The binder, an antibody Fv, covers a mostly helical surface of a three-helix bundle dimerization domain-containing protein from Nakamurella sp., where a hydrophobic patch lies among charged side chains. All structures and outcomes here are computational estimates, and none has been measured.

Target: MQNVDATAHEAREIDEVMARLRERFPTVGAERIRGVVEEEHRAFDGRPIRDFVPVFVERAAIERLRRPAA

Starting design: VH: QVQLQQSGPEDVKPGASVKISCKASGYSITSGLYVWNWVKQSPGKGLEWLAHILTSGRTTYNPSLKSRATLTVDKSSSTVYLELRSLTSEDSSVYYCARDTPEIFSIGLEYWGQGTTVTVSS VL: DIVMTQTPSSLPVSLGDQASISCRSSQSVYDGRLGDLLEWYLQKPGQSPKLLIYKASTRASGVPDRFSGSGSGTDFTLKISRVEAEDLGIYYCFQWLNSPYTFGAGTKLELK

Co-folded model of the target and the binder:
Amino acid sequence: MQNVDATAHEAREIDEVMARLRERFPTVGAERIRGVVEEEHRAFDGRPIRDFVPVFVERAAIERLRRPAA
Amino acid sequence: QVQLQQSGPEDVKPGASVKISCKASGYSITSGLYVWNWVKQSPGKGLEWLAHILTSGRTTYNPSLKSRATLTVDKSSSTVYLELRSLTSEDSSVYYCARDTPEIFSIGLEYWGQGTTVTVSS
Amino acid sequence: DIVMTQTPSSLPVSLGDQASISCRSSQSVYDGRLGDLLEWYLQKPGQSPKLLIYKASTRASGVPDRFSGSGSGTDFTLKISRVEAEDLGIYYCFQWLNSPYTFGAGTKLELK
């Protein structure tokens, strides 16, 4: 069962993640940051409990963005 | 190092409300997403998870609260709040705030406040 | 709600003993992305709880290696290889897979 309000809130949280990552990694291009965040966000598709998705997306993205692009 | 400081003890009458604060020190809470939790411990009983709030303001509550609780975060003061309403003697407990750490890929409650004792007596 | 059943409720020991504490969940606490969402906490007398183990088997920072966690799915064990005085207190397991997140009732580790 989908909660439209929870989905909208999660989307805003993901936008805030991208904004924080641009500040934290100022030399990384915005397109790479978006791509990494979107990929990590998709890794949680289909999970029934969404409470912590943006927390883990940010942590996973930070780990990937510390490394140079392959 | 992160420290969580809670507001002091509350001695209140049945039907009253309390608002417990939990202030983080050593950094700004707006530097990332954190998961702030409230945990209840009644005398002679174990721990009960009550609710969490993310720094973004998103909340989840234990149904056992029967909609009597509200969590808020004040980013400017690095403080989270638990408001409990319509108190009864069953609410007499120690209330802990606890926060996760971004250093692990899990929700581990690494940081705990000292606890706030709430006593509800007629 | 996921019910967490701890056994025993009280565990009397002598210092230097091995201790073993069981936690069983009424349903699996495994998440395919995040692993077993099972944690262990110790609350020493007069103190706040302290994280010992997360993801069933990973020790939190600063936790001595005499603590080990094992198990998966629904059955979990915390072992202390050589009990020290600082280990006395109440141990709780905790799941956060599904809200409401729940603790076990606790196991009191105490001197005989």

Numbering is sequential along each chain. Binder residues are marked heavy or light, and unmarked residues belong to the target.

At the outset, Phe52, Val55 and Phe56 meet hydrophobic side chains such as heavy Leu33, heavy Ile107 and light Trp96. Around them, heavy CDR-H2 engages Glu13 and Asp51, heavy CDR-H3 holds Arg59, and light CDR-L1 reaches Arg47. Each mutant is made from and compared with the working design, the best so far.

## Mutant 1

Heavy S56T+D100L+I107Y with light N98Q scores far below the starting design. Heavy Thr56 keeps the hydrogen bond to Glu13, but heavy Leu100 trades a salt bridge with Arg59 for packing against Phe52, and heavy Tyr107 no longer packs against Phe56. Light Gln98 makes no stable contact, and light Asp31 loses its salt bridge to Arg47. The lost charge pairs and aromatic packing are plausible causes.

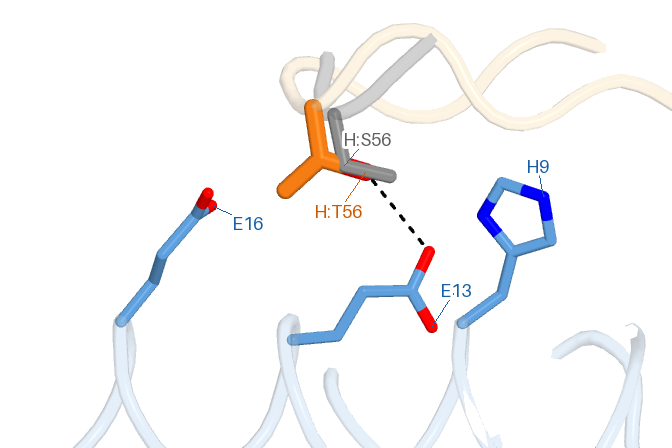
Heavy S56T near His9, Glu13 and Glu16, with the old side chain gray, the new one orange and target residues blue. Here and below, any dashes link polar atoms that lie close in one sampled model; the text counts only contacts that most of the models share.

## Mutant 2

Heavy H52Q with light G32T+L97N+Y101V is predicted to destabilize the complex. Heavy Gln52 retains Phe52 but leaves Asp51, and light Val101 loses the tyrosine's contacts with both. Light Thr32 has no steady partner. New bonds from light Asn97 to Arg47 and from heavy Arg58 to Asp51 apparently do not compensate.

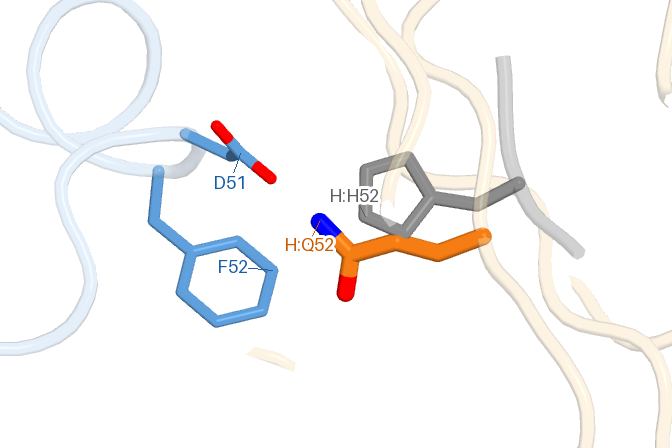
Heavy H52Q beside Asp51 and Phe52.

## Mutant 3

Heavy R58L with light L34P also scores below the starting design. Heavy Arg58 packed against His9, paired with Glu13 and hydrogen-bonded to the Arg50 backbone; leucine can supply neither polar interaction. Light Pro34 abandons Phe56, and the binder shifts on the target. Either mutation could be responsible.

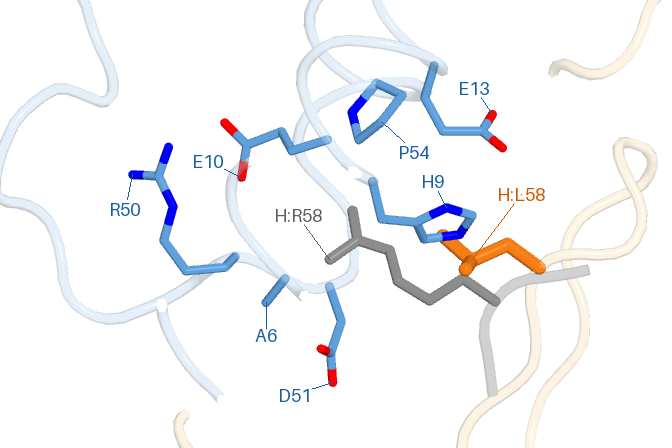
Heavy R58L with His9, Glu13, Arg50, Asp51 and neighboring target residues.

## Mutant 4

Heavy G32T+Y34L+F105M with light D31E is predicted to stabilize the complex and becomes the working design. Heavy Thr32 adds a hydrogen bond to Glu58, as does the heavy Leu33 backbone. The longer light Glu31 keeps the Arg47 salt bridge while reaching Ile49. Heavy Met105 preserves packing on Phe56 and Arg59 but not Ala60, and heavy Leu34 only grazes Arg59. The added contacts may explain the gain, although no mutation is isolated.

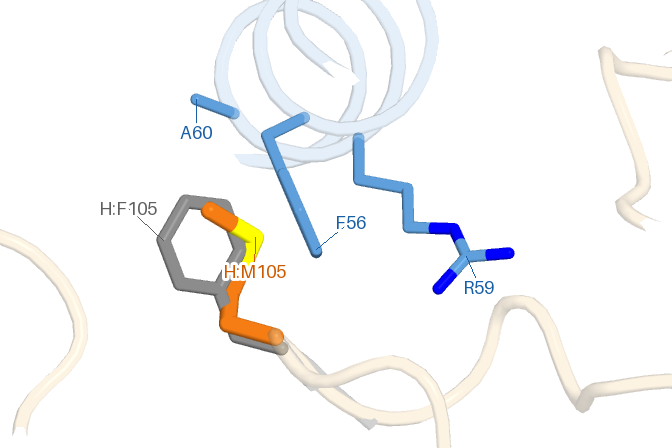
Heavy F105M beside Phe56, Arg59 and Ala60.

## Mutant 5

Heavy T59A+T101S+G108A with light Y101Q scores above the working design and replaces it. Heavy Ala59 and heavy Ala108 make no steady contact, and heavy Ser101 keeps its backbone bond to Arg59. Light Gln101 surrenders the tyrosine's hydrogen bond to Asp51 and most of its contact with Phe52. Asp51 instead gains a hydrogen bond from heavy His52 and a salt bridge from heavy Arg58, a rearrangement that may suit its carboxylate better.

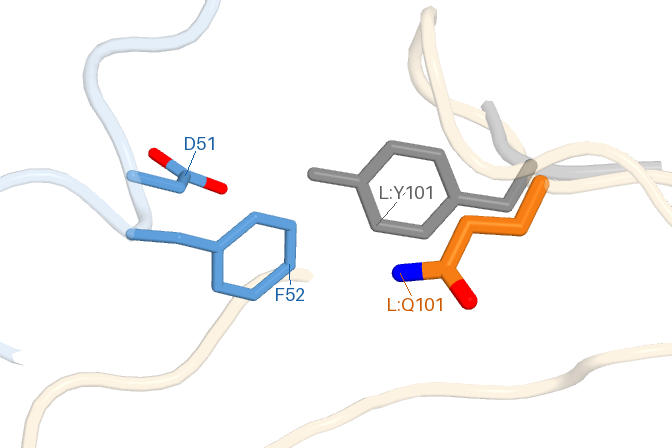
Light Y101Q near Asp51 and Phe52.

## Mutant 6

With heavy W36F and light N98Q, the complex is predicted to be more stable, and both mutations are carried forward. Neither position steadily touches the target before or after, and heavy Val35 loses packing on Val55, so the contacts do not explain the gain.

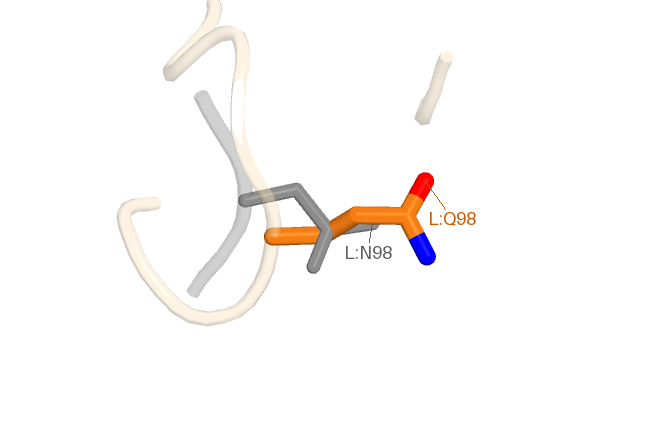
Light N98Q, with no target residue close enough to be drawn.

## Mutant 7

Heavy S31Q+T32L+H52D+P102K scores below the working design. Heavy Gln31 and heavy Lys102 remain peripheral, while heavy Leu32 replaces the hydrogen bond to Glu58 with packing. Heavy Asp52 brings a negative charge near Asp51, which loses its hydrogen bonds from both this position and heavy Thr60. Repulsion between the carboxylates is a reasonable inference.

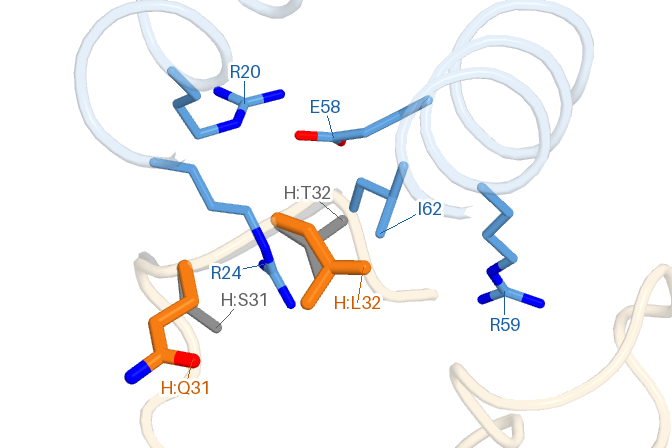
Heavy T32L and S31Q with Arg20, Arg24, Glu58, Arg59 and Ile62.

## Mutant 8

Heavy H52G+S56T+R58K with light G32S is predicted to destabilize the complex strongly. Heavy Gly52 has no side chain to meet Asp51 or Phe52. Heavy Lys58 pairs with Asp51 alone, whereas arginine's broad guanidinium also bridged to Glu13. Heavy Thr56 still bonds to Glu13 and light Ser32 gains a bond to Arg47, but the thinner network around the two acids probably matters more.

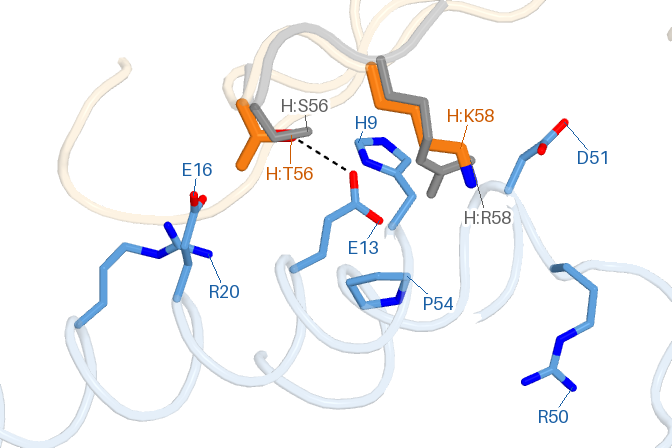
Heavy R58K and S56T among target residues including His9, Glu13 and Asp51.

## Mutant 9

Heavy S31M+L33F+V35K with light L37M falls far below the working design. Heavy Phe33 extends its packing beyond Pro54 and Val55 to Glu13, Glu16, Val17 and Arg20, light Met37 reaches Ile49, and heavy Met31 stays marginal. However, heavy Lys35 places a charge against hydrophobic Phe52, and heavy His52 loses its bond to Asp51. Burying that charge, or crowding by the new ring, may outweigh the extra packing.

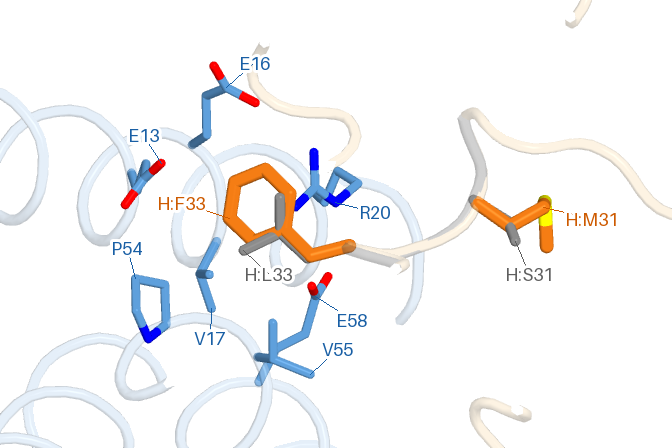
Heavy L33F and S31M with target residues including Val17, Arg20, Pro54 and Val55.

## Mutant 10

Heavy L54I+S106G with light L37F+L97F scores below the working design. Heavy Ile54 still packs on Val55, heavy Gly106 keeps the backbone bond to Arg59, and both light-chain phenylalanines gain packing on Ile49. The contacts offer no clear cause, though glycine could loosen heavy CDR-H3.

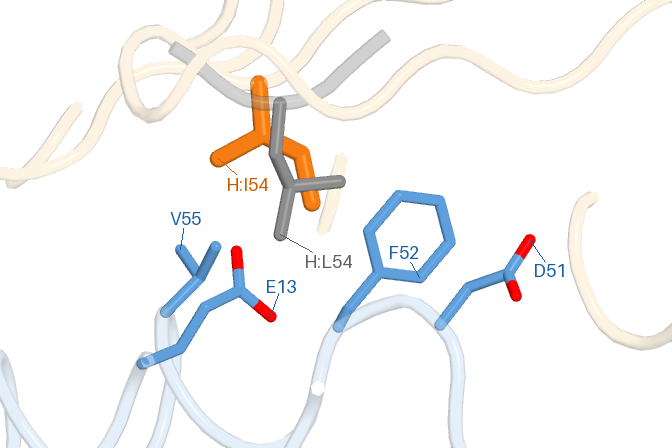
Heavy L54I near Glu13, Asp51, Phe52 and Val55.

## Mutant 11

A large loss of stability is predicted for heavy T60N+S106R with light E31D+L97F. Heavy Asn60 preserves the bond to Asp51, light Asp31 keeps the Arg47 salt bridge but loses Ile49, and light Phe97 meets Pro48. Heavy Arg106 forfeits the backbone bond to Arg59, perhaps because it brings bulk and like charge beside that residue.

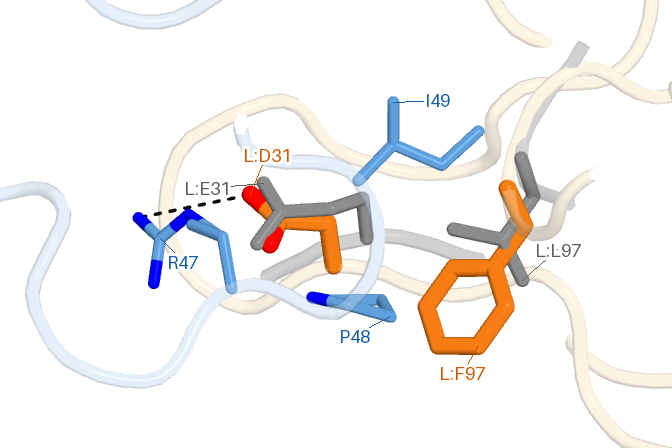
Light E31D and L97F beside Arg47, Pro48 and Ile49.

## Mutant 12

Heavy T32N+L33Y+S101Y+I107G scores far below the working design. Heavy Asn32 and heavy Tyr33 gain contacts with Arg20, and the latter bonds to Glu13, but both lose their bonds to Glu58. Heavy Tyr101 gives up the backbone bond to Arg59, while heavy Gly107 leaves Phe52 and Phe56 without the isoleucine's cover. Several parts of the interface thus appear to weaken together.

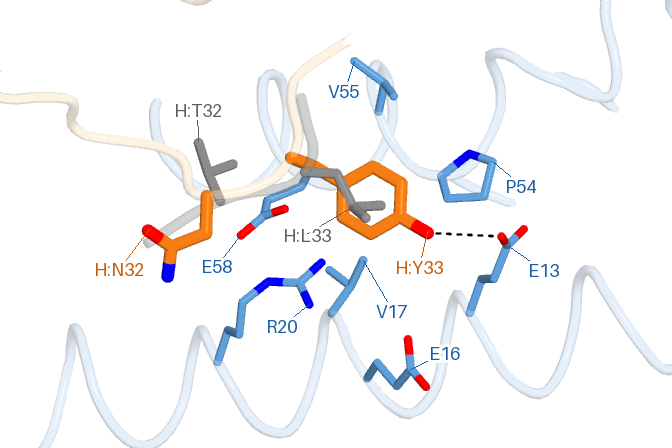
Heavy L33Y and T32N among target residues including Glu13, Arg20, Val55 and Glu58.

## Mutant 13

Heavy T32V+L54I with light G32L+L97S scores about level with the working design and is not adopted. Heavy Val32 packs against Glu58 instead of bonding to it, and heavy Ile54 retains Val55. Light Leu32 adds packing on Arg47, while light Ser97 stays marginal to Ile49. Unless opposing effects cancel, the threonine's hydrogen bond is dispensable, and heavy L54I is unlikely to explain mutant 10.

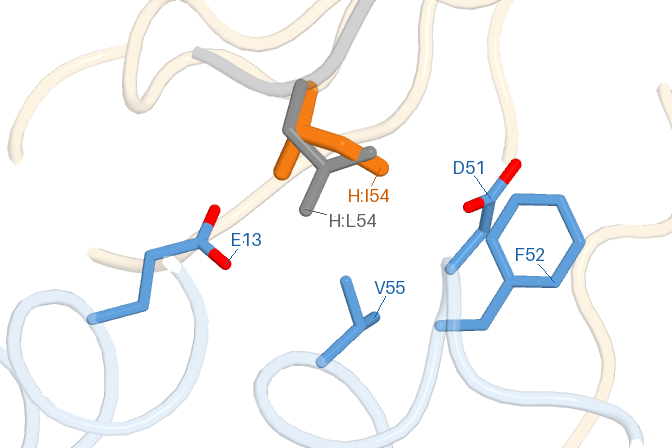
Heavy L54I with Glu13, Asp51, Phe52 and Val55.

## Mutant 14

Heavy R58K+S101L+I104Y with light E31W is predicted to destabilize the complex severely. Heavy Lys58 again lacks the Glu13 salt bridge, and heavy Leu101 and heavy Tyr104 both lose backbone bonds to Arg59. Light Trp31 packs against Phe44, Arg47 and Pro48 but cannot pair with the arginine's charge. Added packing seems a poor substitute for these polar links.

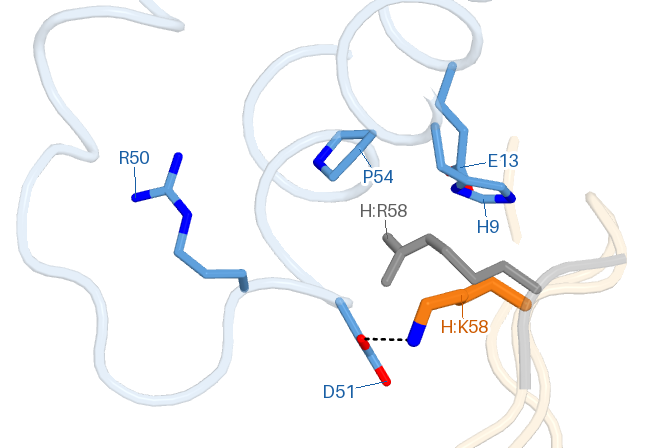
Heavy R58K near His9, Glu13, Arg50, Asp51 and Pro54.

## Mutant 15

Heavy V35A+S106I scores far below the working design. Heavy Ala35 still touches Phe52, and heavy Ile106 keeps the backbone bond to Arg59, but heavy Met105 moves from Phe56 toward Arg59 and Ala60. The smaller alanine may fit Phe52 loosely, or the branched isoleucine may distort the loop; the two cannot be separated here.

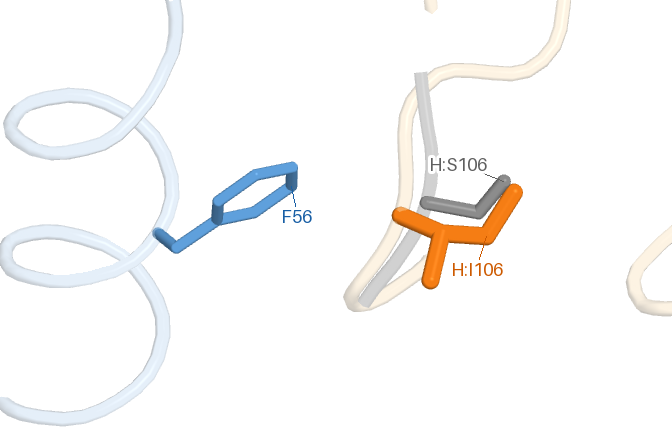
Heavy S106I beside Phe56.

## What the target favors

The best design is mutant 6, which combines the mutations of mutants 4, 5 and 6. It scores far above the starting design, and its interface is predicted with confidence.

Final design: VH: QVQLQQSGPEDVKPGASVKISCKASGYSITSTLLVFNWVKQSPGKGLEWLAHILTSGRATYNPSLKSRATLTVDKSSSTVYLELRSLTSEDSSVYYCARDSPEIMSIALEYWGQGTTVTVSS VL: DIVMTQTPSSLPVSLGDQASISCRSSQSVYEGRLGDLLEWYLQKPGQSPKLLIYKASTRASGVPDRFSGSGSGTDFTLKISRVEAEDLGIYYCFQWLQSPQTFGAGTKLELK

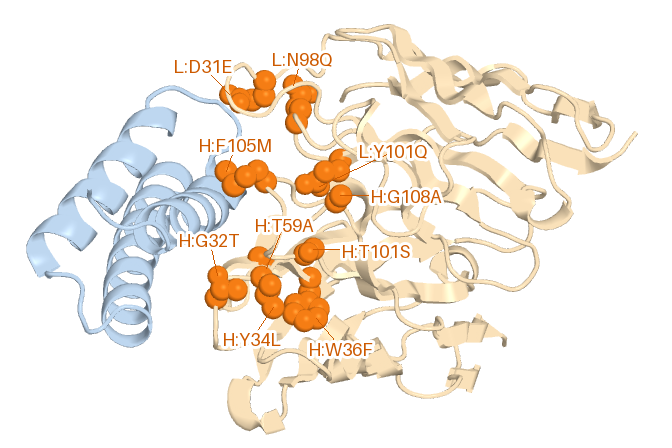
The final complex, with the target pale blue, the binder pale orange and side chains that differ from the start shown as orange spheres.

Because mutations are tested in groups, preferences at single positions remain inferences. The predictions favor hydrophobic cover for Phe52 and Phe56, supplied by heavy Val35, heavy Met105, heavy Ile107, light Leu34 and light Trp96. Over Pro54 and Val55 they favor aliphatic side chains: leucine at heavy 33, and leucine or isoleucine at heavy 54.

The surrounding charges are best served, in these models, by complementary partners. Heavy Arg58 spans Glu13 and Asp51, supported by hydrogen bonds from heavy His52, heavy Ser56 and heavy Thr60. Arg59 takes a salt bridge from heavy Asp100 and backbone bonds from heavy Ser101, heavy Ile104 and heavy Ser106. Arg47 pairs with an acid at light 31, where glutamate also reaches Ile49.

The predictions disfavor replacing heavy His52, heavy Arg58 or heavy Ser106, placing aromatic rings at heavy 33 or bulky residues at heavy 101, and putting a charge at heavy 35 against Phe52. Extra packing at the rim is not expected to repay the loss of the polar network or the cover over the two central phenylalanines.